Interviewer: The target is acetoin utilization protein AcuB from Bacillus subtilis: MIVEQIMKRDVITLTKTDTLETAICKLKEFHIRHLPVVDEERHVIGMITDRDMKQASPSIFEENKRSLFLTRSVDSIMKKDVVCAHPLDFVEEISAVFYEHGIGCLPVVHHQKLIGILTKTDLLRTFVKLTGADQPGSQIEIKVNDITKSLAEISSLCQDLQVKILSVLVYPHDDPGVKVLVFRVKTMNPLPFLQALQRNGHHVVWPSEQRDLL

The starting minibinder is: GESAAERLRRRYEELAGGREGARELVHAAYRGNFPPDEVEVAADVLMDAAIELAERRGDDETAEELRELRESIEDPDVLFVDARRALRQLALRR

Predicted starting complex, target first:
């Protein structure tokens, strides 16, 4: 899945001469925390956040200073060192960029022009959708030595039993040469599938039999 | 002055090889705002860095795979994204 497929295209922006009052109004009106600052050619020249506004803001008891603060240009406090995503970036890898840079938002830029925006919330929503966690279902985890063979056999069982797969993930395991296949399936009663897996020699590690008997 | 791609190449030439240099170069590539006529040069810098890192580790198979990837991709934007990804992935390995 690439960034272009999930990014928000209708991006609320500022120009560098917009006032901090305008920035605050847009953050509130559109219920957002991040505003890219763009030039006349829609090049990203900065970023301003609700946190930046808060940190630069005078005390509520200093009304004179607060009025002057609101008239300042966004250029005076914006972050100029902006990390941007490319529309062809993989979403899974962009999630690591958010983590590594400690950021909450990425403008999406193609040939200098702002074409979209991506937030941590968009990534979380995407993760929920990709795993099928937003649907009723059951998670089954199978310990495997040969991913390709096991995946082929388990997929055949799903077809035979008409089990709808919502997602498949491969988890690492501490033991060398061992992986965990994590299936999420569209049923609230996975017992027939679990029984078929066990009968066909697959090592189900979750759900455990002890937990299911409680 | 210096173009965005020229800054990226200069960073590559100034950085020590290895994992830390690769990490810094990837960081710079996410902050570089490359116009269309500079994307290919930026991609070439990132691919050169990825191949060099693989070679320093004695991973000649990965280095050859990266050379083949470079030759197979004609779109500069695809090459840029793939090169940045490859360098980032190699920089995460020990």
């Amino acid at each position: 899945m690439i960034v272009e497929q999930i990014m928000k295209r209708d991006v609320i922006t500022l120009t560098k001469t917009d006032t901090l009052e305008t920035a605050i109004c847009k953050l509130k009106e559109f219920h957002i925390r991040h505003l890219p600052v763009v030039d006349e050619e829609r090049h990203v020249i900065g970023m301003i956040t609700d946190r930046d506004m808060k940190q630069a803001s005078p005390s509520i008891f200093e009304e004179n200073k607060r009025s002057l603060f609101l008239t300042r240009s966004v250029d005076s406090i914006m972050k100029k060192d902006v990390v941007c995503a490319h529309p062809l970036d993989f979403v899974e890898e962009i999630s690591a960029v958010f983590y590594e840079h400690g950021i909450g938002c990425l403008p999406v830029v193609h040939h200098q022009k702002l074409i979209g925006i991506l937030t941590k919330t968009d990534l979380l929503r995407t993760f929920v959708k990709l795993t099928g966690a937003d649907q009723p279902g059951s998670q089954i985890e199978i310990k495997v030595n040969d991913i390709t063979k096991s995946l082929a056999e388990i997929s055949s069982l799903c077809q035979d039993l008409q089990v709808k797969i919502l997602s498949v993930l491969v988890y690492p395991h501490d033991d060398p040469g061992v992986k965990v296949l994590v299936f999420r399936v569209k049923t609230m009663n996975p017992l027939p599938f679990l029984q078929a897996l066990q009968r066909n020699g697959h090592h189900v590690v979750w759900p455990s039999e002890q937990r299911d008997l409680l | 002055g210096e173009s965005a791609a020229e800054r990226l190449r200069r960073r590559y030439e100034e950085l020590a090889g290895g994992r830390e240099g690769a990490r810094e170069l990837v960081h710079a590539a996410y902050r570089g705002n490359f116009p269309p006529d500079e994307v290919e040069v930026a991609a070439d810098v990132l691919m050169d860095a990825a191949i060099e890192l693989a070679e320093r580790r004695g991973d000649d198979e990965t280095a050859e795979e990266l050379r083949e990837l470079r030759e197979s991709i004609e779109d500069p934007d695809v090459l840029f994204v793939d090169a940045r990804r490859a360098l980032r992935q190699l920089a995460l390995r020990r």

Designer: All structures and binding changes here are computed predictions, not lab measurements.

Interviewer: The first variant swaps the binder's Tyr30 to Val, Pro35 to Ser and Thr62 to Ala. Tyr30 touches target Val97 and shares a backbone hydrogen bond with Cys84, Pro35 meets target Gln112, and Thr62 has no steady contact. Does binding rise?

Designer: No, predicted binding falls, so the start remains the running best. No reliable pose emerges. Valine may be too short to replace the ring, though the swaps aren't separated.

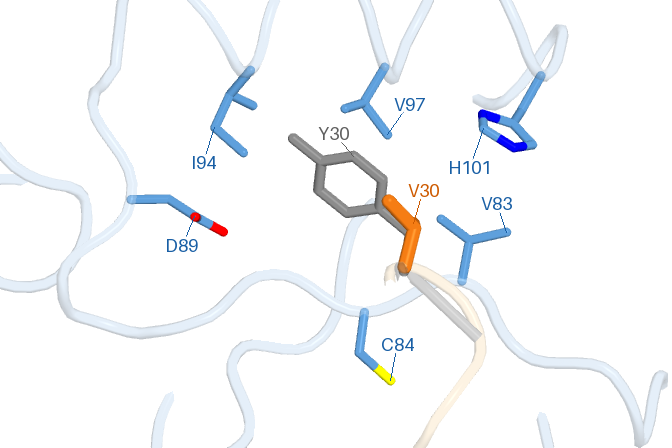
Tyr30 to Val near target Cys84 and Val97, with the old side chain gray, the new orange and target residues blue. In every panel, a dashed line is a polar contact in that particular model; only those that persist from model to model count as bonds in the text.

Interviewer: Binder Asn33 rests against target Gln112, while Ala22 and Gly32 lack steady contacts. Do Ala22 to Gly, Gly32 to Ala and Asn33 to Glu leave affinity intact?

Designer: Yes, predicted affinity holds, but the swaps aren't carried forward. Glu33 still meets target Gln112, suggesting this loop can accommodate an acid.

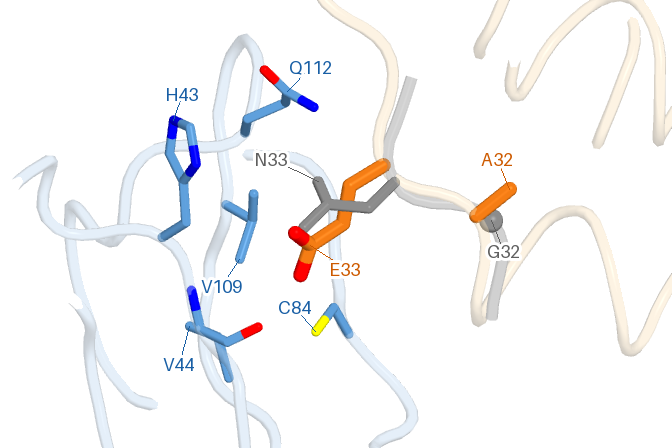
Asn33 to Glu and Gly32 to Ala, near target Val109 and Gln112.

Interviewer: Would you keep Arg31 to Asn, Val39 to Ala and Arg85 to Leu? The arginines form salt bridges with target Asp81 and Glu93 respectively, and Val39 grazes target His111.

Designer: Drop them; modelled binding suffers. The binder's placement becomes uncertain, plausibly because two charge pairs disappear.

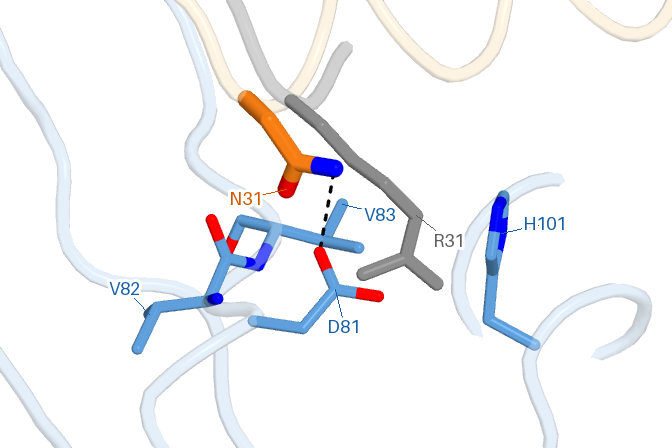
Arg31 to Asn, near target Asp81 and Val83.

Interviewer: Binder Asp77 hydrogen-bonds to target His86 and His111, while Arg84 and Arg88 pair with target Asp89 and Glu100. Does binding rise after Asp77 to Ser, Arg84 to His and Arg88 to Lys?

Designer: No, predicted binding falls sharply, with no dependable pose. All three replacements are shorter and may not reach those partners.

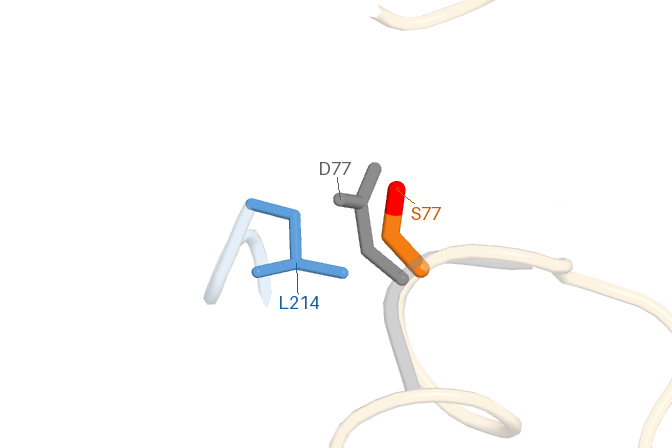
Asp77 to Ser, with the earlier binder overlaid on the new pose and target Leu214 drawn.

Interviewer: Does affinity survive Arg31 to Trp, Asn33 to Tyr and Val78 to Leu? On the target, Arg31 contacts Asp81 and Val83, Asn33 meets Gln112, and Val78 brushes Leu88.

Designer: No, predicted affinity drops steeply, and the pose is unresolved. Tryptophan cannot replace the salt bridge, and two large rings may crowd this region.

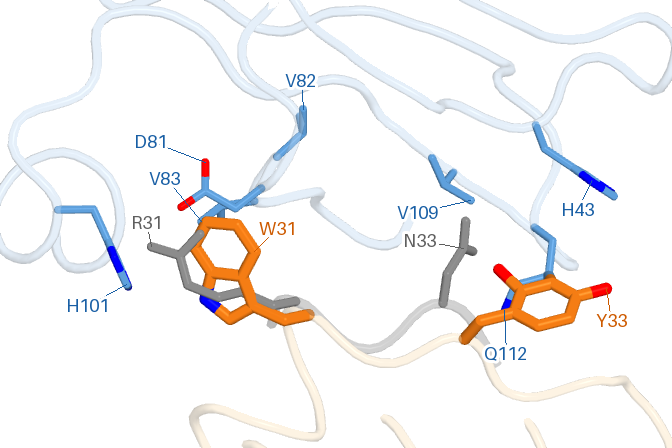
Arg31 to Trp and Asn33 to Tyr, near target Asp81 and Gln112.

Interviewer: Keep or drop Asp77 to Ser with Phe80 to Ser? Both original residues touch target His86, and Asp77 also bonds to target His111.

Designer: Drop them; computed binding suffers badly, leaving no trustworthy pose. Both variants containing Ser77 do very poorly, which suggests the aspartate's hydrogen bonds matter, though neither isolates it.

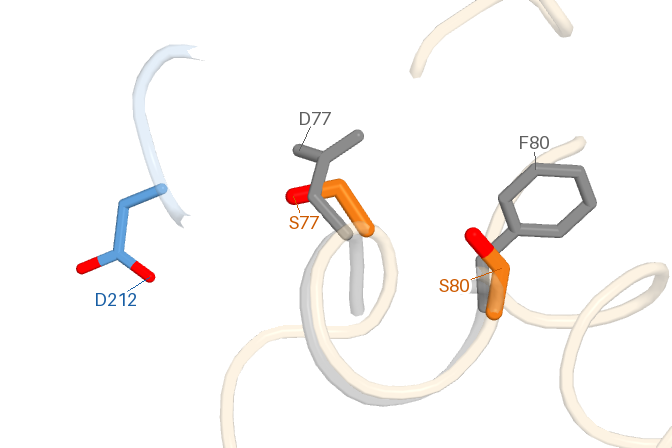
Asp77 to Ser and Phe80 to Ser, with the earlier binder overlaid on the new pose and target Asp212 drawn.

Interviewer: Take Arg31 to Leu, Pro35 to Leu and Val39 to Asn. Their target partners include Asp81, Gln112 and, faintly, His111. Does binding increase?

Designer: No, it is predicted to fall, and no clear pose forms. Leucine offers a nonpolar surface but no charge for target Asp81, which may contribute.

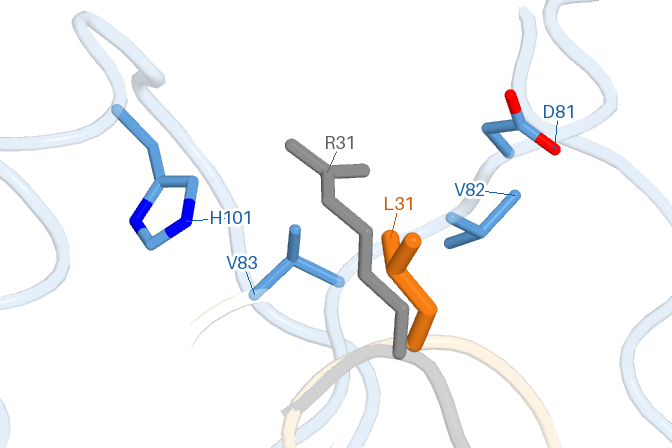
Arg31 to Leu, near target Asp81 and Val83.

Interviewer: Binder Val81 sits against target His86 and Leu88, and Asn33 against target Gln112. Do Asn33 to Leu and Val81 to Gln preserve affinity?

Designer: No, expected affinity drops greatly. The new contacts are uncertain, but a longer, polar glutamine may fit poorly against the target's hydrophobic Leu88.

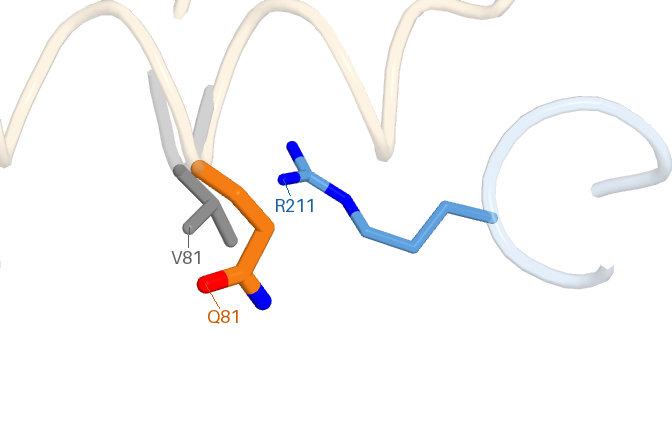
Val81 to Gln, with the earlier binder overlaid on the new pose and target Arg211 drawn.

Interviewer: Would you keep His27 to Glu and Phe80 to Tyr? His27 hydrogen-bonds to target His101, and Phe80 leans on target His86.

Designer: Keep them; predicted binding improves, making this the running best. Both contacts persist. Glutamate may accept the histidine's hydrogen bond better, yet it also sits near the like charge of target Glu100, so the contacts don't clearly explain the gain.

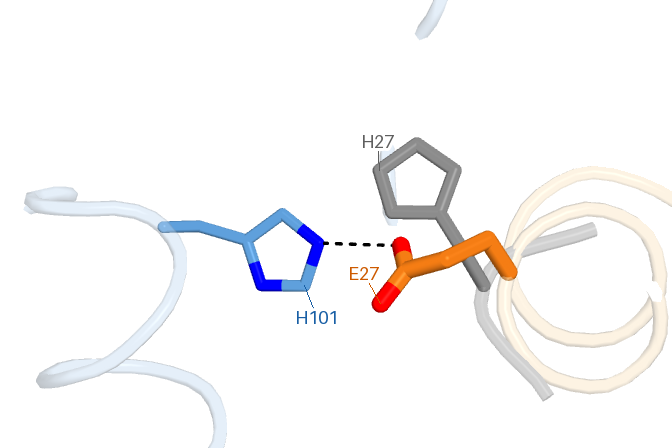
His27 to Glu, near target His101.

Interviewer: From there, does binding rise with Gly32 to Ala, Gln89 to Arg and Ala91 to Val? Only Gln89 has a steady contact, a hydrogen bond to target Glu93.

Designer: Yes, modelled binding rises, and all three join the running best. Arg89 forms a salt bridge with target Glu93, and binder Asn33 gains contact with target Val109. The added charge pair is a likely reason, though the other swaps could help shape the binder.

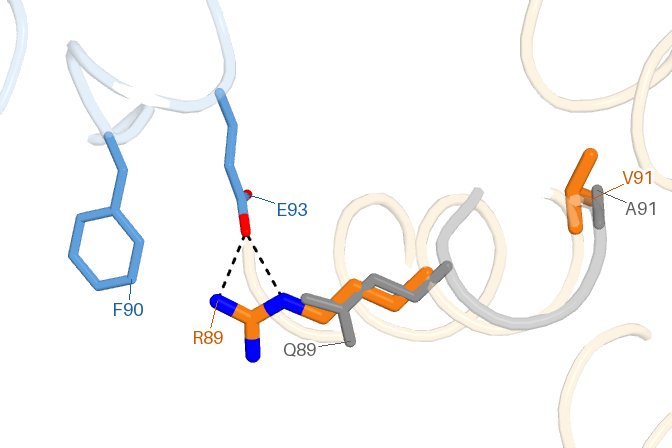
Gln89 to Arg and Ala91 to Val, near target Phe90 and Glu93.

Interviewer: Is affinity intact after Tyr30 to Glu, Ser72 to Glu and Leu92 to Ala? Tyr30 engages target Cys84 and Val97, Ser72 has no steady partner, and Leu92 skims target Glu100.

Designer: No, predicted affinity drops sharply. Glu30 bonds to target His101 in place of binder Glu27, the tyrosine's contacts vanish, and binder Asp77 loses target His86. As with valine, losing the ring probably leaves a nonpolar patch poorly covered.

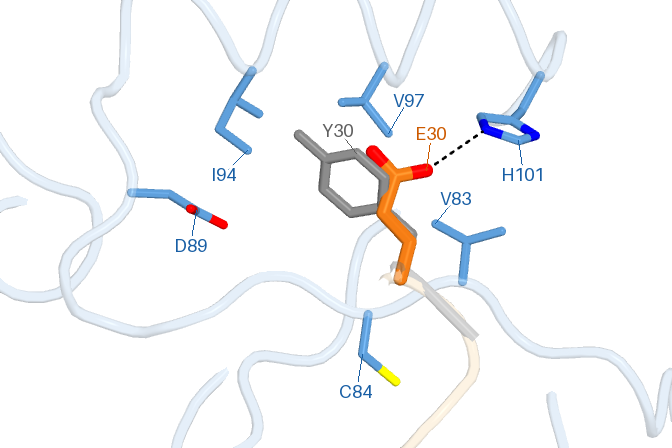
Tyr30 to Glu, near target Cys84, Val97 and His101.

Interviewer: Keep or drop Glu27 to Arg, Asn33 to Glu and Val45 to Ile? Glu27 bonds to target His101, Asn33 contacts target Val109 and Gln112, and Val45 has no stable contact.

Designer: Drop them; computed binding suffers. Arg27 only grazes target Asp81, and Glu33 only grazes target Gln112. Despite new contacts elsewhere, binder Arg31 loses target Val83 and Asp77 loses target His86. Glu33 was tolerated earlier, so the charge reversal at 27 is the likelier cause.

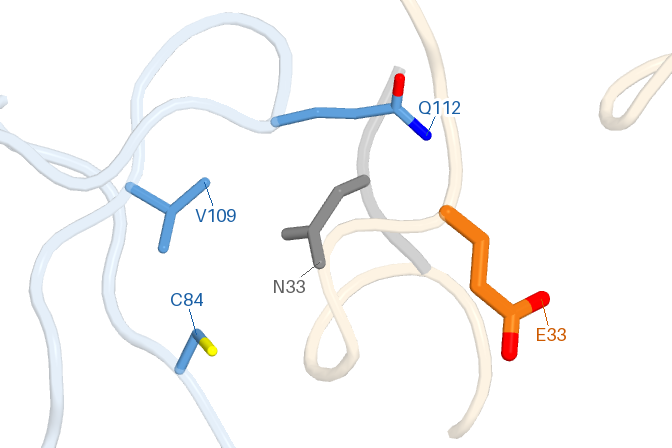
Asn33 to Glu, near target Val109 and Gln112.

Interviewer: Does binding rise after Asn33 to Asp and Pro36 to Ala? Asn33 lies against target Val109 and Gln112, and Pro36 against target His111.

Designer: No, predicted binding stays flat, and the running best stands. Those contacts remain, binder Asp33 and Phe34 add hydrogen bonds to target Gln112's backbone, and Arg31 adds one to target His101. The contacts don't explain why this brings no gain.

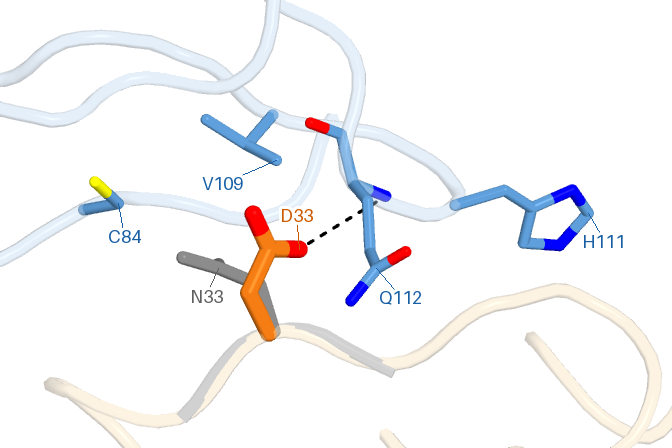
Asn33 to Asp, near target Val109, His111 and Gln112.

Interviewer: Do Pro35 to Ser and Pro36 to Ala leave affinity intact? The prolines touch target Gln112 and His111 respectively.

Designer: Predicted affinity actually increases slightly, so this becomes the running best. Both replacements keep the same partners. Removing rigid prolines may let the backbone settle, but that is a guess.

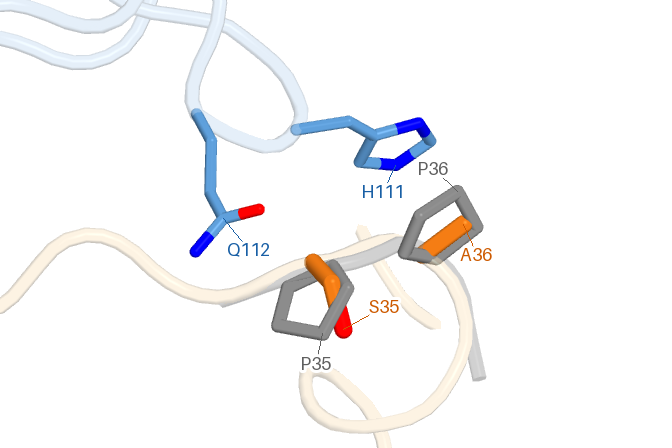
Pro35 to Ser and Pro36 to Ala, near target His111 and Gln112.

Interviewer: Would you keep Arg31 to Tyr, Arg88 to His and Arg89 to Tyr? These arginines pair with target Asp81, Glu100 and Glu93, in that order.

Designer: Drop them; modelled binding suffers heavily. Tyr31 spreads across target Asp81, Val82, Val83 and His101, His88 hydrogen-bonds to target Glu100, and Tyr89 has no steady partner. The added contacts apparently cannot make up for the lost salt bridges.

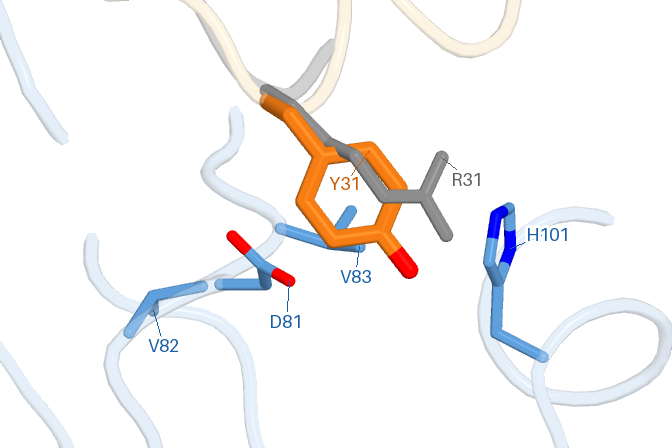
Arg31 to Tyr, near target Asp81, Val82, Val83 and His101.

Interviewer: Which design is best overall?

Designer: The one carrying Glu27, Ala32, Ser35, Ala36, Tyr80, Arg89 and Val91: GESAAERLRRRYEELAGGREGARELVEAAYRANFSADEVEVAADVLMDAAIELAERRGDDETAEELRELRESIEDPDVLYVDARRALRRLVLRR

Its predicted binding is far better than the start's, with moderate confidence in the interface.

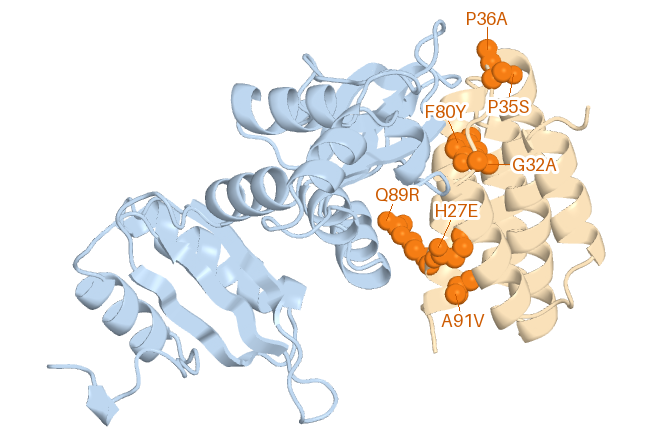
The final complex, with the target pale blue, the binder pale orange and changed side chains as orange spheres.

Interviewer: What does this target want from a binder?

Designer: The predictions favor arginines facing its acids: binder position 31 at target Asp81, 84 at Asp89, 85 and 89 at Glu93, and 88 at Glu100. They favor acids facing its histidines, with binder Glu27 at target His101, and binder Asp77 at target His86, His110 and His111.

For packing, they favor binder Tyr30 over target Val83 and Val97, an aromatic ring at 80 against target His86, and a compact valine at 81 against target Leu88. Binder positions 33, 35 and 36 appear more forgiving.

They argue against trading the arginines for neutral residues, removing the rings, shortening Asp77, or making position 81 polar or 27 positive. Because every variant combines swaps, each single-position preference remains an inference.